Researcher: The target is a helix-turn-helix DNA binding domain protein, with this sequence: MALIVPVGLSSVLDMTTPQFLTAEQLAERWQLAPRTVREMAQAEEIPAIKFGRLWRFPLERIEKFERAAA

The starting nanobody, numbered sequentially along the chain rather than by an antibody scheme, is: DVQLVESGGGLVQPGGSLRLSCAASGRTDGGYIMGWFRQAPGKAREFVVAIFPGGAPNDAVSLEGRFTISRDNAKNTVYLQINSLRPEDTAVYYCASRPIRGLRSRVDESDYDYWGQGTLVTVSS

In silico complex, binder last:
Amino acid sequence: MALIVPVGLSSVLDMTTPQFLTAEQLAERWQLAPRTVREMAQAEEIPAIKFGRLWRFPLERIEKFERAAA
Amino acid sequence: DVQLVESGGGLVQPGGSLRLSCAASGRTDGGYIMGWFRQAPGKAREFVVAIFPGGAPNDAVSLEGRFTISRDNAKNTVYLQINSLRPEDTAVYYCASRPIRGLRSRVDESDYDYWGQGTLVTVSS
Repeated sequence: MALIVPVGLSSVLDMTTPQFLTAEQLAERWQLAPRTVREMAQAEEIPAIKFGRLWRFPLERIEKFERAAA
Repeated sequence: DVQLVESGGGLVQPGGSLRLSCAASGRTDGGYIMGWFRQAPGKAREFVVAIFPGGAPNDAVSLEGRFTISRDNAKNTVYLQINSLRPEDTAVYYCASRPIRGLRSRVDESDYDYWGQGTLVTVSS
């Protein structure tokens, strides 16, 4: 059970969760197959983090990677 | 095969603006990065900016913030907004594309598989 922060305290706290893309979501974004995205993650070609046995792609790092290509 | 067709070039005064378009047609096996290059008279072609397929408008900025790339995936079209134009910006502007997979360098023109014919931008007077 996560702590429910009172209104007064929450006004100074940012409770947003970092956004991550799944391999399927990144594949749709880049018009690739999900298998290709997983292969690229395994090969360290793109920013990726393993959460357990799943690949996750931090949106901020993907956007930074995309901007660096520009 | 993918075909790229640029448009929007022309003659402008210093300080003016233009919007170049690059329409892509044909089929590809995967996602492509779209880029803009330019070649001024007597100079080597140089990289300007590139954008990924999922990029939102104004995702990338180049040349002191004067050049902004955007993409409309529904139309398979990439735009280059060029502002505050200077005589030094006079060049043929080329649209090019390369696959996302196998990325080694985003600016190396030898990595780009498909090229448009170019559109001339002349900044004078």

Modeller: All the structures and effects here are a structural model's predictions, plausible but unverified by measurement.

Researcher: If the binder takes tryptophan in place of Gly54, in CDR2, is that worth keeping?

Modeller: No, predicted binding declines steeply. Gly54 makes a backbone-to-backbone hydrogen bond with the target's Arg29, whereas the variant has no reliable placement on the target. The two main chains lie close here, probably leaving too little room for an indole ring.

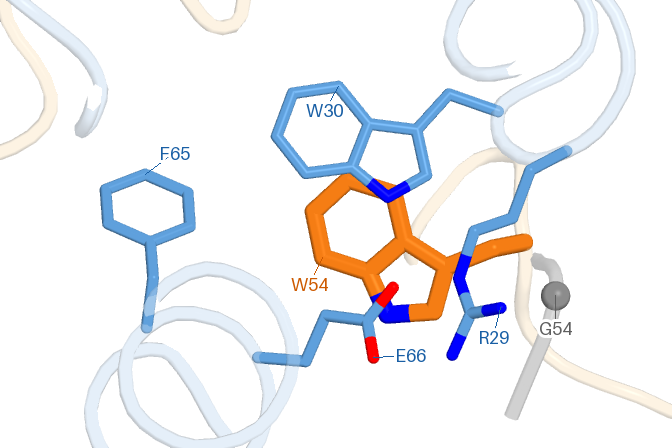
Tryptophan in place of Gly54, near the target's Arg29, Trp30, Phe65 and Glu66, with the old residue gray, the new one orange and the target's residues blue. Each close-up shows one of several predicted models, with close polar atoms joined by dashes; the text counts only contacts that most of the models share.

Researcher: Would you keep or drop isoleucine in place of Phe52, also in CDR2?

Modeller: Drop it; modelled binding suffers badly. Phe52 rests against the target's Trp30, Phe65, Glu66 and Ala69, and with isoleucine no convincing complex emerges. Isoleucine is hydrophobic too, but its shorter, branched shape probably cannot cover that partly aromatic patch as a flat ring does.

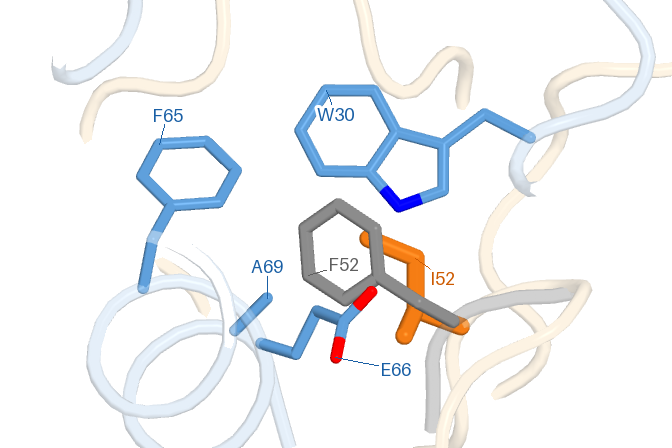
Isoleucine in place of Phe52, with the target's Trp30, Phe65, Glu66 and Ala69.

Researcher: Does threonine in place of Ile100, in CDR3, make the association less stable?

Modeller: Yes, it is predicted to be less stable. Ile100 lies against the target's Trp30, and the threonine variant's position is uncertain. Threonine keeps the branching but is smaller and carries a hydroxyl, so it likely makes a poorer partner for that nonpolar ring.

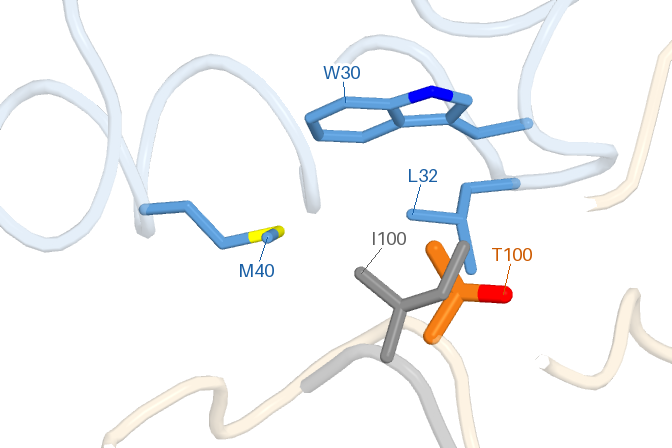
Threonine in place of Ile100, with the target's Trp30, Leu32 and Met40.

Researcher: Is binding gained or reduced with glycine in place of Pro53, in CDR2?

Modeller: Reduced, in the prediction. Pro53 nestles against the target's Trp30 and Gln31, while glycine only grazes Gln31. The binder's Phe52 also loses the target's Ala69, although the binder's Arg106 gains a hydrogen bond to the target's Phe65 backbone. Proline's compact ring probably both fills this spot and steadies the loop.

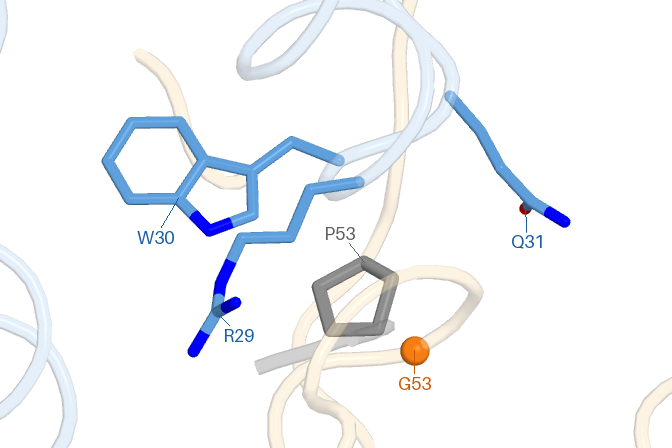
Glycine in place of Pro53, with the target's Arg29, Trp30 and Gln31.

Researcher: Does methionine in place of Phe52 reduce binding?

Modeller: Yes, it is expected to. Methionine still reaches the target's Trp30 and Glu66 but gives up Phe65 and Ala69, and the binder's Pro53 slips off the target's Gln31. The setback is smaller than with isoleucine, perhaps because a flexible, unbranched chain can mimic part of the ring.

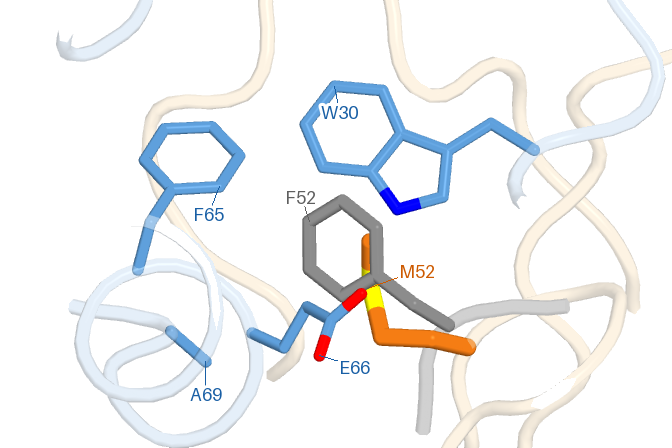
Methionine in place of Phe52, with the target's Trp30, Phe65, Glu66 and Ala69.

Researcher: Would ordering tryptophan in place of Ile100 give me a better binder than I have now?

Modeller: No, a much worse one by prediction. Where isoleucine sits against the target's Trp30, tryptophan leaves the binder without a dependable binding position. Taken with threonine, this suggests a site that needs a nonpolar side chain of moderate size.

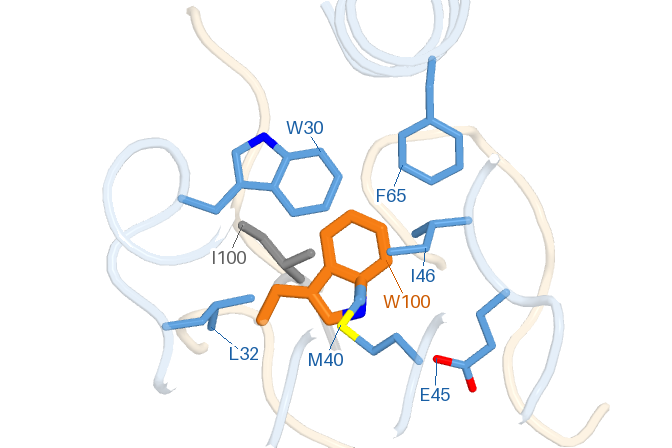
Tryptophan in place of Ile100, with target residues including Trp30, Leu32, Met40 and Phe65.

Researcher: Is tyrosine in place of Arg101, in CDR3, worth adopting?

Modeller: No, computed binding falls sharply. Arg101 lies along the target's Thr36 and Met40 and forms a salt bridge with Glu39. The tyrosine variant cannot be placed with confidence. A neutral, rigid ring cannot supply arginine's positive charge, which is the likely problem beside an acidic residue.

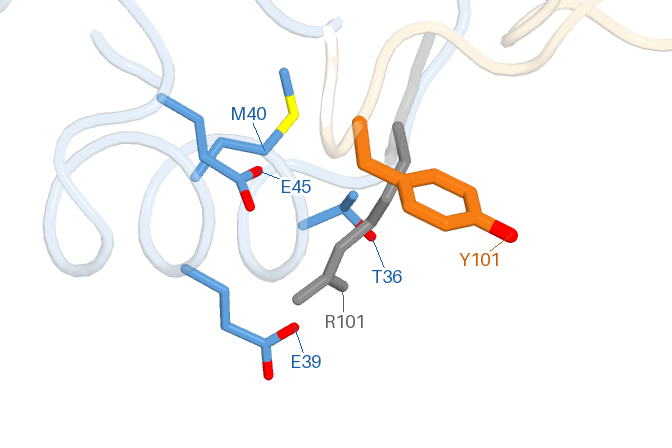
Tyrosine in place of Arg101, with the target's Thr36, Glu39, Met40 and Glu45.

Researcher: Keep or drop phenylalanine in place of Pro53?

Modeller: Drop it; predicted binding suffers heavily. Proline's fit against the target's Trp30 and Gln31 gives way to an ill-defined complex. Phenylalanine may be too large, and like glycine it lacks proline's restraint on the backbone. None of the replacements so far carries forward, so the parent sequence is still the starting design.

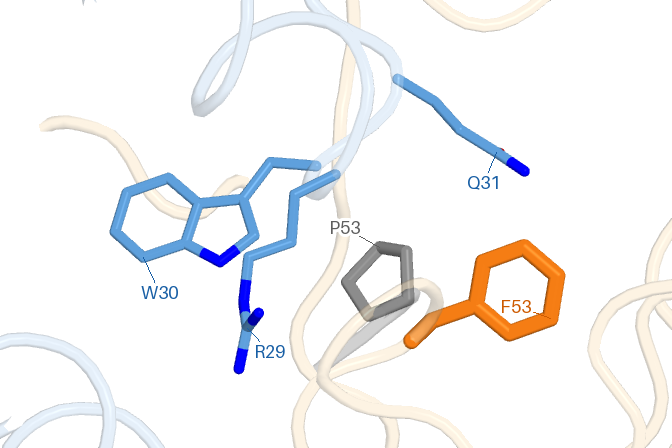
Phenylalanine in place of Pro53, with the target's Arg29, Trp30 and Gln31.

Researcher: Does tyrosine in place of Ala50, in CDR2, destabilize the association?

Modeller: No, the modelled association becomes more stable, and Tyr50 joins the parent sequence. Alanine only contacts the target's terminal Ala70, whereas tyrosine hydrogen-bonds to the backbone of Glu66 and Ala68. The binder's Arg106 also gains a bond to the target's Phe65 backbone, while the binder's Phe47 and Phe52 let go of the target's Ala70 and Ala69, respectively. Tyrosine's reach and hydroxyl probably suit the end of this helix, where carbonyls tend to lack partners.

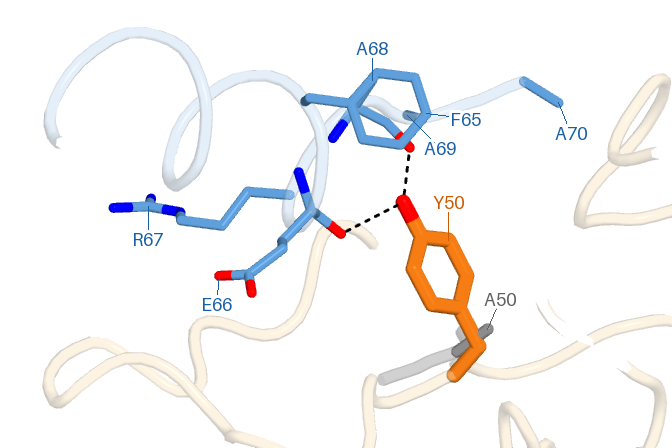
Tyrosine in place of Ala50, with the target's stretch from Phe65 to Ala70.

Researcher: Is binding gained or reduced with phenylalanine in place of Arg101?

Modeller: Greatly reduced, according to the model. In the current parent sequence, Arg101 forms salt bridges with the target's Glu39 and Glu45 and leans on Met40. Phenylalanine trades all that for contact with Thr36. The binder's Ile100 and Arg106 pick up packing against the target's Leu32 and Phe65, respectively, without making up the loss. As with tyrosine here, the missing charge is the likely cause.

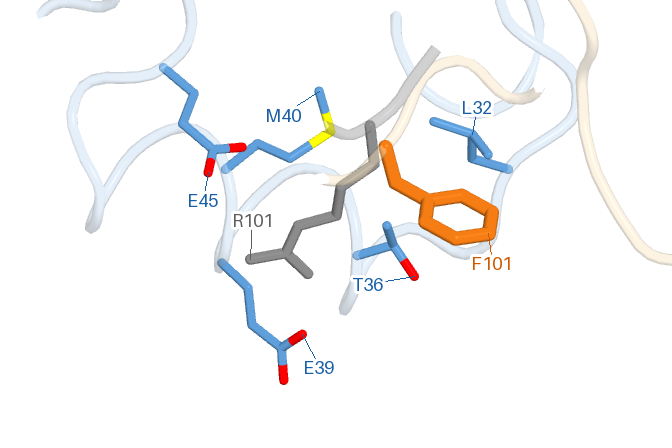
Phenylalanine in place of Arg101, with target residues including Thr36, Glu39, Met40 and Glu45.

Researcher: Does leucine in place of Phe52 reduce binding?

Modeller: Yes, the predicted reduction is large. Phe52 now covers the target's Trp30, Phe65 and Glu66, and the leucine variant finds no trustworthy arrangement. Leucine, isoleucine and methionine all fall short, so hydrophobicity alone seems insufficient without the ring's shape.

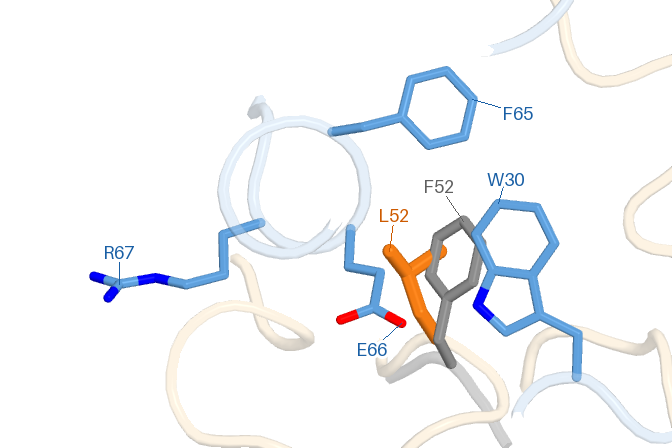
Leucine in place of Phe52, laid onto the parent sequence's pose, with the target's Trp30, Phe65, Glu66 and Arg67.

Researcher: Would ordering serine in place of Gly54 give me a better binder?

Modeller: Yes, a better one in the prediction, and the parent sequence now carries Ser54 along with Tyr50. Glycine's backbone bond to the target's Arg29 gives way to packing against that residue and a hydrogen bond to Glu66. Elsewhere, the binder's Ala56 and Pro57 settle against the target's Glu66 and Arg67, respectively, and the binder's Gly102 backbone bonds to the target's Glu45. A small hydrogen-bond donor apparently fits where tryptophan does not.

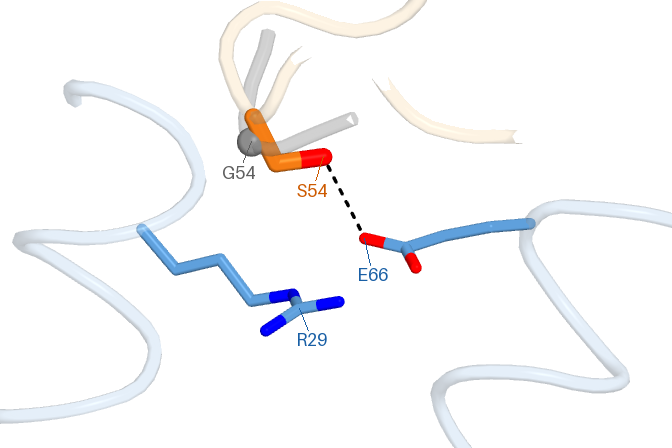
Serine in place of Gly54, with the target's Arg29 and Glu66.

Researcher: If I adopt glutamate in place of Tyr50, is it worth keeping?

Modeller: No, expected binding drops a long way. In this parent sequence, Tyr50 hydrogen-bonds to the backbone of the target's Glu66 and Arg67; with glutamate, the binder's placement becomes unreliable. A carboxylate cannot donate to backbone carbonyls, and its charge may be repelled by them and by Glu66. That could explain why it fares so badly where even alanine is tolerated.

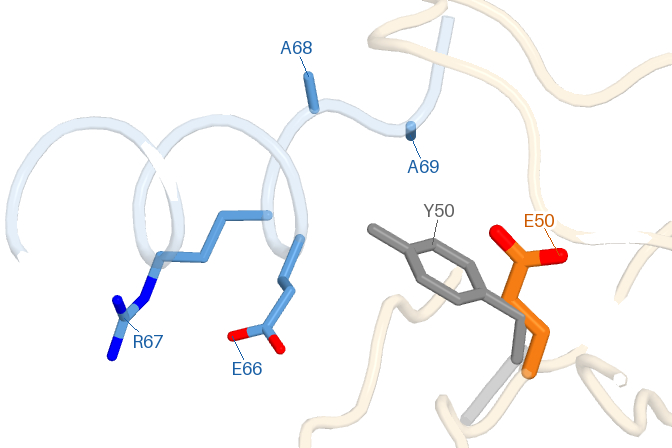
Glutamate in place of Tyr50, laid onto the parent sequence's pose, with the target's Glu66, Arg67, Ala68 and Ala69.

Researcher: Would you keep or drop valine in place of Gly30, in CDR1?

Modeller: Either way; predicted binding hardly shifts, so the parent sequence keeps glycine. Both residues merely brush the target's Gln31 and Leu32. The position seems to lie at the rim of the interface, where a small added side chain neither helps nor obstructs.

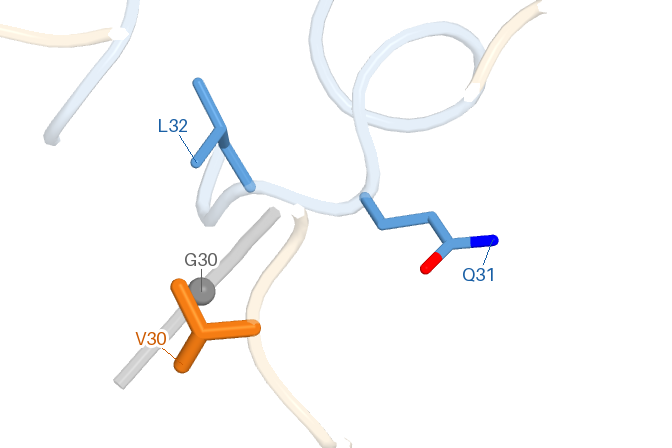
Valine in place of Gly30, with the target's Gln31 and Leu32.

Researcher: With Tyr50 and Ser54 present, does isoleucine in place of Phe52 make the association less stable?

Modeller: Yes, far less stable in the model. Phenylalanine's contacts with the target's Trp30, Phe65 and Glu66 again give way to no credible complex. The added hydrogen bonds nearby apparently cannot stand in for the ring.

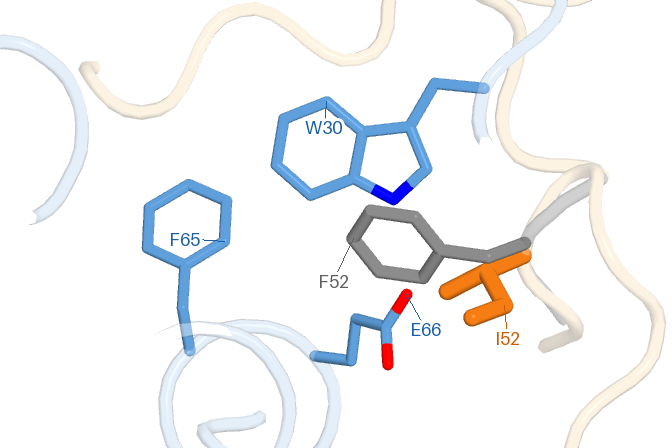
Isoleucine in place of Phe52, laid onto the parent sequence's pose, with the target's Trp30, Phe65 and Glu66.

Researcher: Is binding gained or reduced with tyrosine in place of Pro57, in CDR2?

Modeller: Sharply reduced, by prediction. Pro57 rests on the target's Arg67, and the tyrosine variant has no well-defined position. That contact alone doesn't explain so large a loss; added bulk or a changed loop shape may be responsible.

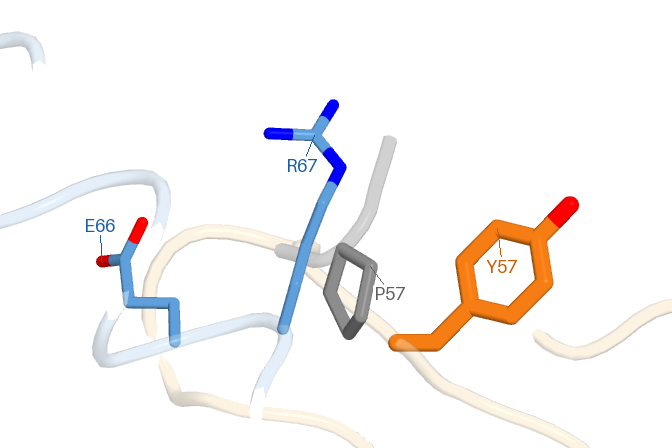
Tyrosine in place of Pro57, laid onto the parent sequence's pose, with the target's Glu66 and Arg67.

Researcher: Which design comes out best overall?

Modeller: The one with tyrosine in place of Ala50 and serine in place of Gly54. It is predicted to bind far better than the starting design, though confidence in its interface is only moderate. Its sequence is: DVQLVESGGGLVQPGGSLRLSCAASGRTDGGYIMGWFRQAPGKAREFVVYIFPSGAPNDAVSLEGRFTISRDNAKNTVYLQINSLRPEDTAVYYCASRPIRGLRSRVDESDYDYWGQGTLVTVSS

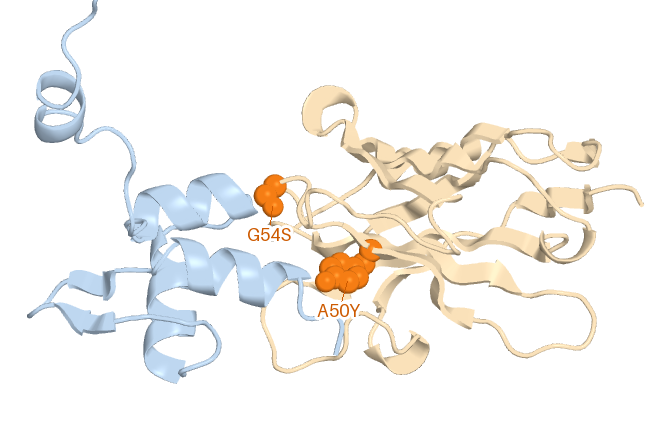
The whole final complex, with the target pale blue, the binder pale orange and the side chains of Tyr50 and Ser54 as orange spheres.

Researcher: What does this target want from a binder?

Modeller: The predictions favor close-fitting nonpolar side chains around the target's Trp30: on the binder, a phenylalanine ring at 52, proline at 53 and a medium-sized hydrophobe such as isoleucine at 100. They favor arginine at binder position 101, facing the target's Glu39 and Glu45. Around the target's Glu66 they favor hydrogen-bond donors, namely the binder's long Tyr50, reaching the backbone alongside Arg106, and its small Ser54. The binder's Pro57 is best left alone, while its position 30 appears tolerant.

In the binder, they argue against bulky aromatics at 53, 54, 57 and 100, aliphatic substitutes at 52, glycine at 53, threonine at 100, neutral rings at 101 and a negative charge at 50.